Fitting a nanobody to UPF0225 protein A5662_02430

This site on the actinomycete UPF0225 protein A5662_02430 poses a mixed chemical problem. A binder has to cover aromatic and aliphatic side chains, satisfy exposed loop backbone, and accommodate both arginines and acidic residues.

Target sequence: MSATDECPCGSGEQFGRCCLPLHAGERQAATAEELMRSRYSAYAVGDLDYVWRTWHPRTRPETLNPSDDVWTGLEILDAVAGQPDDDMGVVEFRAHYRRNRRTGVVHERSRFAVRARRWLYVDGELFA

Starting nanobody: ELQLVESGGGLVQAGGSLTVSCAASGRTSIGSIMGWSRQAPGKERELVAGIFPFGLTFYADTVKGRFTISRDNAKNTLYLQMNSLKPEDTAMYYCAAARNFYDEDDVDYWGQGTQVTVSG

Modelled complex:
């Protein structure tokens, strides 16, 4: 993934001007939705370190093994709270993927919380 | 209500392979982590493997390299492929769904289990 490629999160911006600065630690996500988009982009480009670093310590796994899925799109369905002044937020989304020759969807309603002035993914509820 | 139903258990010789599966039904949503735990006679239940919505996985040290967890979202079904089975793998295997899978007290739903017996 090049900095001049379109960002995987679907913003329409170049990766280098959208999610890459967050992955690099140059700035922090301002909202739960922005964190969700940046985590999706990290899954899409294989940056598992960013995924782990933005996971709430209470709920994150000690180790992660990657998936072979290819992430092909993100739809934000709803966002409840999660604004800069909030300390909790919820983002519901569909993340589309391809596995071999089949397509699939992850539909999750995810909780986010602020800890030490950073938005972190906590957990979620998966829909079929 | 949510139901988790395991199947595919049975008797297998040491060194053999077996796939167990878990079908989820009865609700439109579940905790985002699914996984497998097992309990051998006279022992505490132990975590075996788990899978997150984006397909990331984790495994107990005792099964790494031998067991593979996967999820088929279209069928709402969880699988555990068990290879190179040992007598020590003999246990009741339970499917679970949770928001947090590292503490058994945090598991939201358990299945009734499927028996796997590995003979030597």
């Amino acid at each position: 993934m090049s900095a001049t490629d379109e960002c995987p999160c679907g913003s329409g911006e170049q990766f280098g001007r959208c999610c890459l600065p967050l992955h690099a630690g140059e700035r922090q996500a301002a909202t739960a939705e922005e964190l969700m988009r940046s985590r999706y982009s990290a899954y899409a480009v294989g940056d598992l370190d960013y995924v782990w670093r933005t996971w709430h310590p209470r709920t994150r796994p000690e180790t992660l093994n990657p998936s072979d899925d290819v992430w092909t799109g993100l739809e934000i369905l709803d966002a409840v709270a999660g604004q800069p002044d909030d300390d909790m937020g919820v983002v519901e989304f569909r993340a589309h993927y391809r596995r071999n020759r089949r397509t699939g969807v992850v539909h999750e309603r995810s909780r986010f919380a602020v800890r030490a002035r950073r938005w972190l993914y906590v957990d979620g509820e998966l829909f079929a | 209500e949510l139901q988790l139903v395991e199947s595919g258990g049975g008797l297998v010789q040491a060194g053999g392979s077996l796939t167990v599966s878990c079908a989820a039904s009865g609700r439109t949503s579940i905790g985002s982590i699914m996984g497998w735990s097992r309990q051998a006679p006279g022992k505490e239940r132990e975590l075996v493997a788990g899978i997150f919505p984006f397909g990331l996985t984790f495994y107990a040290d005792t099964v790494k390299g031998r067991f593979t967890i996967s999820r088929d979202n279209a069928k709402n079904t969880l699988y555990l492929q068990m290879n190179s089975l040992k007598p020590e793998d003999t246990a009741m295997y339970y499917c679970a769904a949770a928001r947090n899978f590292y503490d058994e007290d945090d598991v939201d739903y358990w299945g009734q289990g499927t028996q796997v017996t590995v003979s030597g």

Numbering is sequential along each chain, not an antibody scheme. All structures here, and all outcomes judged from their interfaces, are computed rather than measured.

Initially, CDR1 pairs with the target's backbone at G124, L126 and A128. CDR2 sets F54 and L56 against a hydrophobic patch around target Y43, while CDR3 reaches target R60 and E125. Each step edits the baseline, the best design so far.

S29I/I30V/Y102N, compared with the starting baseline, is predicted to reduce affinity sharply. Beforehand, S29 rests on target F127, I30 pairs with the backbone of target L126, and Y102 lies against target R60 and P61. The variant cannot be placed reliably, so no single edit can be blamed.

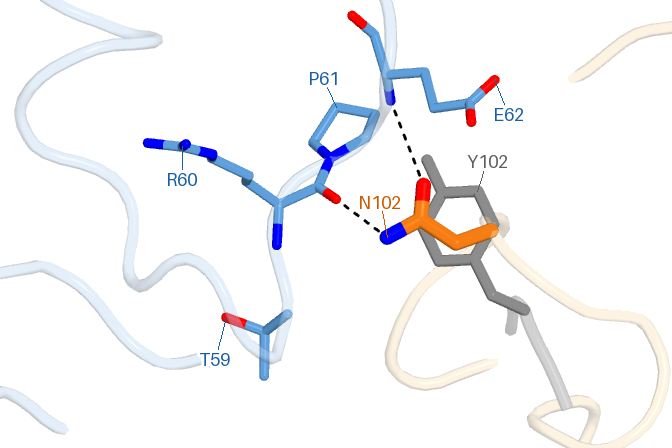
Y102N beside target T59, R60 and P61, with the old side chain gray, the new one orange and target residues blue. Here and below, any dashes link polar atoms that lie close in one sampled model; the description keeps to bonds found in a majority of the models.

The predicted binding outcome for N100S/Y102N, against the baseline, is a gain. N100 only grazes target R58, whereas S100 settles against target T59. N102 trades ring packing for hydrogen bonds to the backbone of target R58 and R60. Compact polar groups seem to suit this loop, and both edits carry forward.

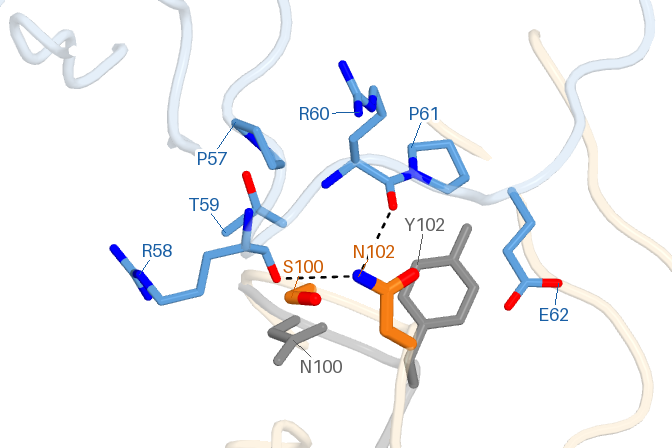
N100S/Y102N along the target loop from P57 to E62.

Set against the new baseline, S32A/F54M/A98G is about indistinguishable in modelled binding. A32 keeps the backbone pairing with target G124 but loses the hydroxyl's hydrogen bond. The flexible M54 retains target Y43, W71 and A95, exchanging Y40 and F93 for V106. Position 98 makes no lasting contact either way. The baseline stays.

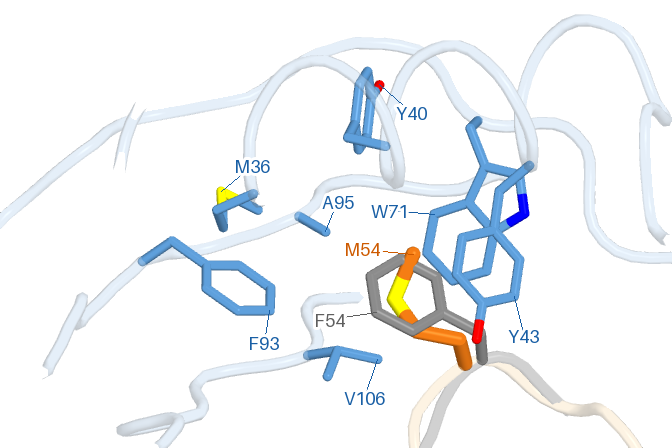
F54M among target Y40, Y43, W71, F93, A95 and V106.

From T28H/R99H, essentially no effect on affinity is expected. Either residue at 28 only brushes the target's C-terminus. H99 removes a positive charge near target R111 and hydrogen-bonds to target E125, which looks helpful, and the contacts do not explain the lack of benefit. Neither edit is kept.

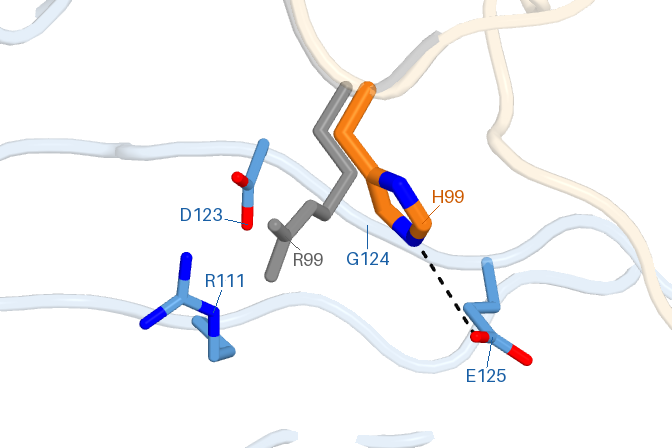
Binder R99H near target R111, D123 and E125.

Relative to the baseline, F54K/N102E makes a far poorer predicted binder, with no dependable pose. Lysine would bring a charge into the aromatic pocket that F54 fills, and glutamate lacks the amide with which N102 can donate hydrogen bonds to the target's backbone. Either could be costly.

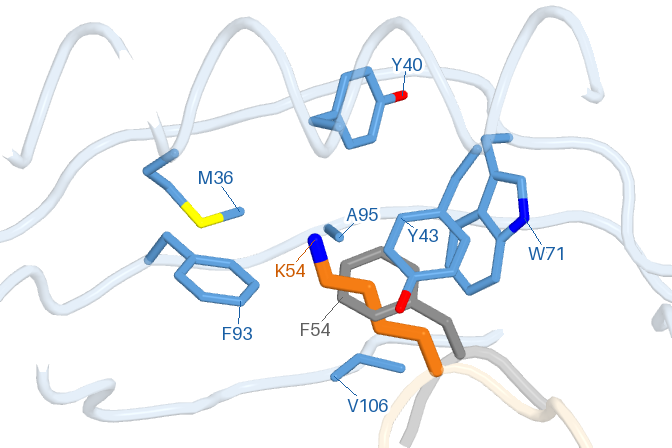
F54K laid onto the baseline pose, among target Y40, Y43, W71 and F93.

L56I/T57Y is predicted to reduce affinity compared with the baseline. I56 keeps target Y43 and L64 and picks up N65, but loses L48 and P66, perhaps because it branches closer to the backbone. Y57 leans on target N65 but gives up the backbone-to-backbone bond there. A new salt bridge from binder R27 to target E125 apparently does not compensate.

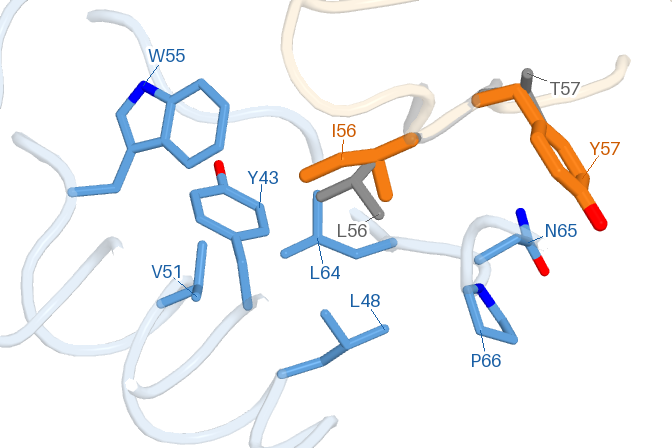
L56I/T57Y beside target Y43, L48, L64, N65 and P66.

For S32L/S100L, the computed outcome against the baseline is a large loss, and the complex is too uncertain to read. Both serines sit close against the target, S32 at its G124 and S100 at its T59, so leucine may be too bulky at one or both.

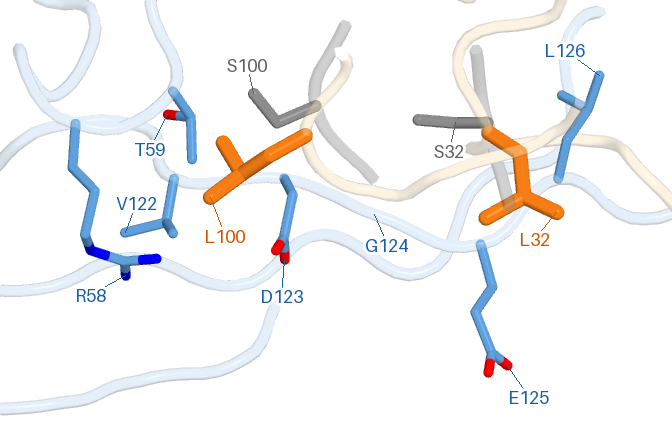
S32L/S100L laid onto the baseline pose, near target T59, G124 and E125.

The S29F/P53W/F54M variant is far inferior to the baseline in predicted binding. W53 reaches target V106 as well as L126, and M54 sits much as it does in the earlier methionine variant. F29 takes over the backbone bond to target L126 from I30, and S32 loses a hydrogen bond to target G124, suggesting that CDR1 slips out of register.

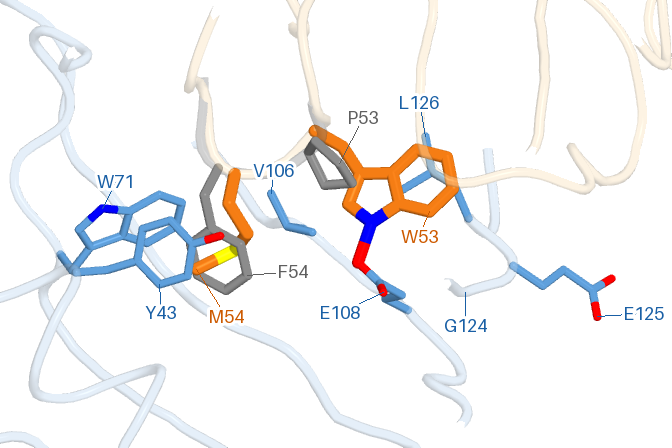
P53W/F54M with target Y43, W71, V106 and L126.

The expected effect of F52P/F54Y on affinity is strongly detrimental, and no trustworthy pose emerges. Proline removes the ring that covers target W55 and P61 and may distort CDR2, while tyrosine adds a hydroxyl to a largely nonpolar pocket. Their effects cannot be separated.

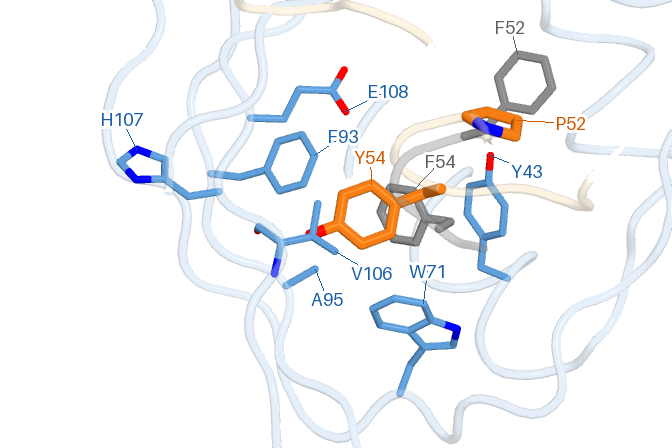
F52P/F54Y laid onto the baseline pose, near target Y43, W71 and F93.

Relative to the baseline, S32Y makes a much poorer binder in the prediction, leaving no reliable placement. Here the responsible edit is unambiguous. Serine fits against target E108, G124 and E125 while bonding to the G124 backbone, and a phenol ring probably has no room there.

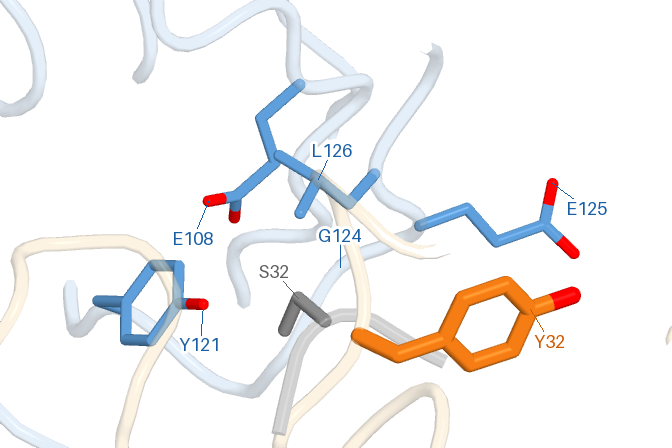
S32Y laid onto the baseline pose, beside target E108, Y121 and G124.

I30V/F54Y is predicted to weaken affinity greatly compared with the baseline, and its binding geometry is unresolved. I30 holds target L126 through its backbone, which valine could also do, so suspicion leans toward the hydroxyl at 54. However, both edits appear in earlier large losses, and neither is tested alone.

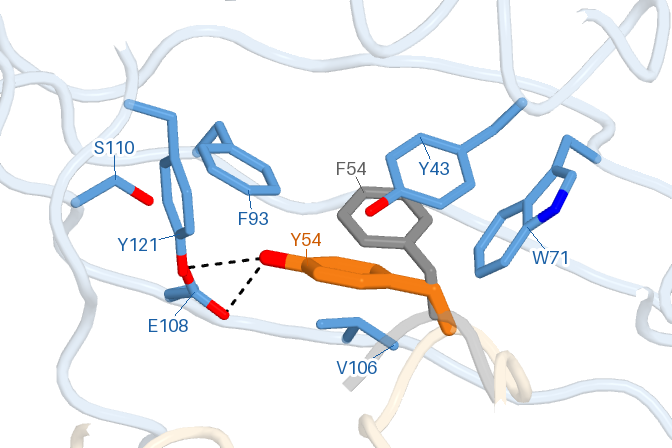
F54Y among target Y43, W71, F93 and E108.

The modelled outcome for T28M/N102E, against the baseline, is a heavy loss. Position 28 stays peripheral. E102 loses the hydrogen bonds to the backbone of target R58 and R60, and binder S100 comes away from target T59. An acid beside arginines sounds attractive, but what this loop seems to offer position 102 is its backbone.

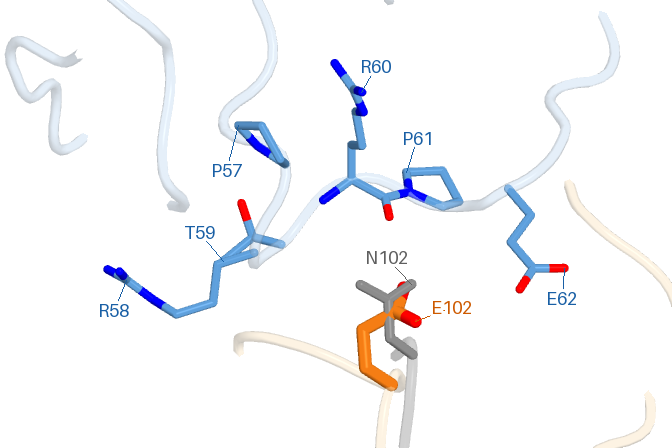
N102E beside target R58, T59 and R60.

Set against the baseline, S29Y/S32Q/S100Q shows far inferior computed binding. Y29 replaces I30 as the backbone partner of target L126, echoing the F29 variant. Q32 loses the bonds to target G124, and Q100 only skims target R58 and T59. The larger side chains appear to disrupt the close approach that serines allow.

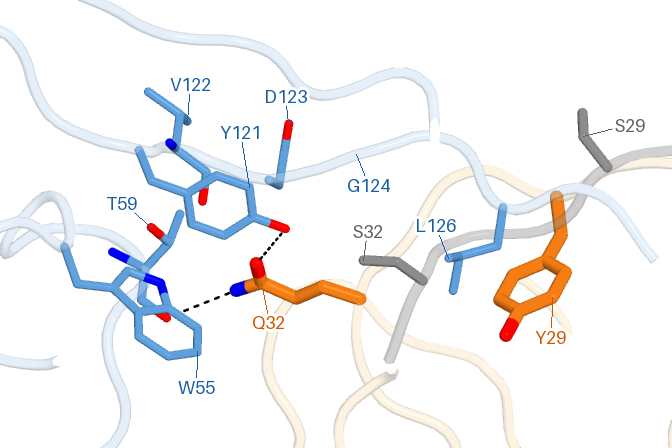
S29Y/S32Q with target Y121, D123, G124 and L126.

The predicted effect of F58N on affinity is beneficial. The phenylalanine hardly engages target T63 and N65, whereas asparagine hydrogen-bonds to the T63 backbone. Replacing an underused ring with a polar partner plausibly explains the gain, and this variant becomes the baseline.

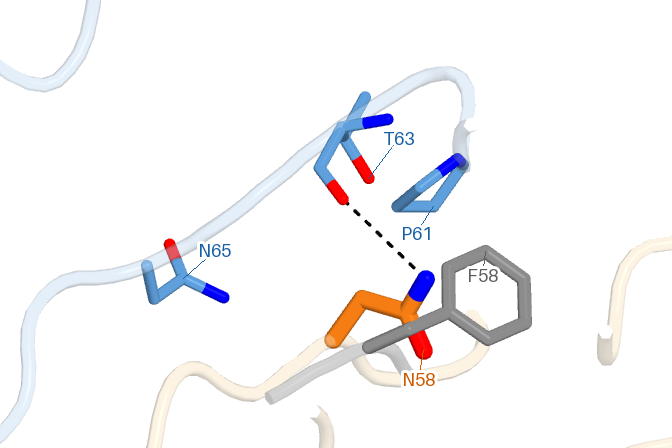
F58N near target P61, T63 and N65.

Relative to that baseline, S29L/F54W is expected to make a far poorer binder. L29 still touches target E125 and F127 but loses the hydrogen bond to E125. W54 contacts the same pocket residues as F54, yet binder F52 loses target L64, and binder P53 loses target W55 and Y121. The larger indole may be displacing its neighbours.

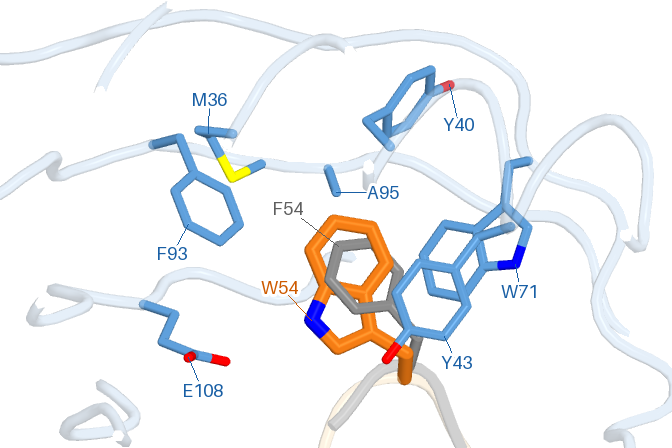
F54W among target M36, Y40, Y43, W71 and F93.

G31P/F54D/S100D is predicted to cut affinity severely from the baseline, with no credible pose. Aspartate at 54 would bury a charge among aromatics, proline could strain CDR1 just before S32, and D100 would press a carboxylate against target T59. Any of these might contribute.

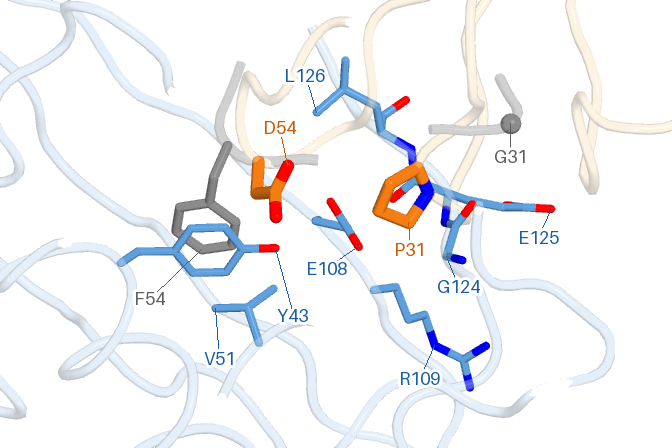
G31P/F54D laid onto the baseline pose, with target Y43, E108, G124 and E125.

For F52D/F54M/N58F, the predicted outcome against the baseline is a gain. D52 gives up packing against target W55, P61 and L64 for a hydrogen bond to target Y43. M54 lies among target Y40, Y43, W71, A95 and V106. The restored F58 loses the bond to target T63 but now covers target P61, so its value seems to depend on its neighbours. Elsewhere, binder I33 meets target W55, P53 shifts from target W55 and Y121 to L126, and S100 bonds to the backbone of target T59, although binder R99 loses its salt bridge to target E125. The gain belongs to the combination, which carries forward.

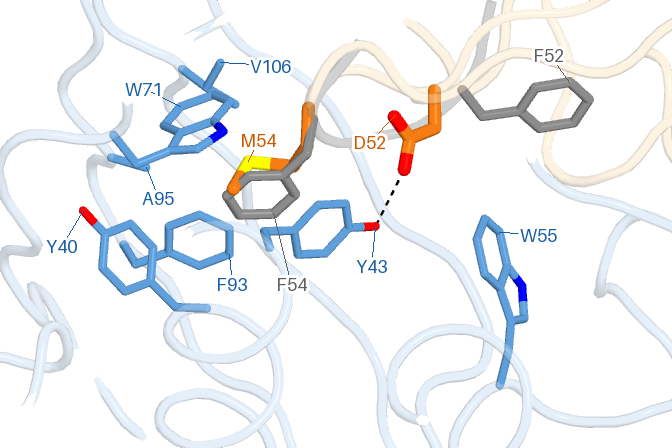
F52D/F54M with target Y40, Y43, W55, W71 and V106.

This is the best design overall. It differs from the start by F52D/F54M/N100S/Y102N and is predicted to bind far better, with a confidently modelled interface.

Final sequence: ELQLVESGGGLVQAGGSLTVSCAASGRTSIGSIMGWSRQAPGKERELVAGIDPMGLTFYADTVKGRFTISRDNAKNTLYLQMNSLKPEDTAMYYCAAARSFNDEDDVDYWGQGTQVTVSG

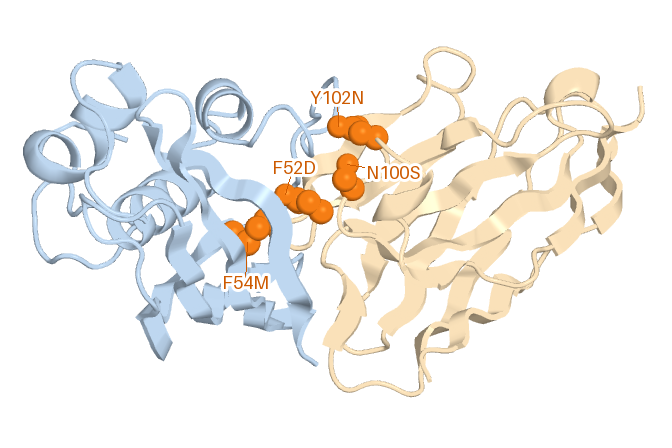
The final complex, with the target pale blue, the binder pale orange and side chains that differ from the start as orange spheres.

The predictions favor a binder that satisfies this target's exposed backbone while filling its hydrophobic patch. In CDR1, that means keeping I30 paired with target L126, serine at 29, and a small residue at 32 against target G124. In CDR2, they favor phenylalanine or methionine at 54, leucine at 56, and T57 paired with target N65. Asparagine at 58 helps alongside F52 and F54, but D52, M54 and F58 together do better. In CDR3, compact, neutral polar residues, S100 and N102, suit the target's backbone from R58 to R60. The clearest thing to avoid is bulk at 32. On the weaker evidence of combined edits, the predictions also disfavor charge, tyrosine or tryptophan at 54, large side chains at 29 or 100, and glutamate at 102.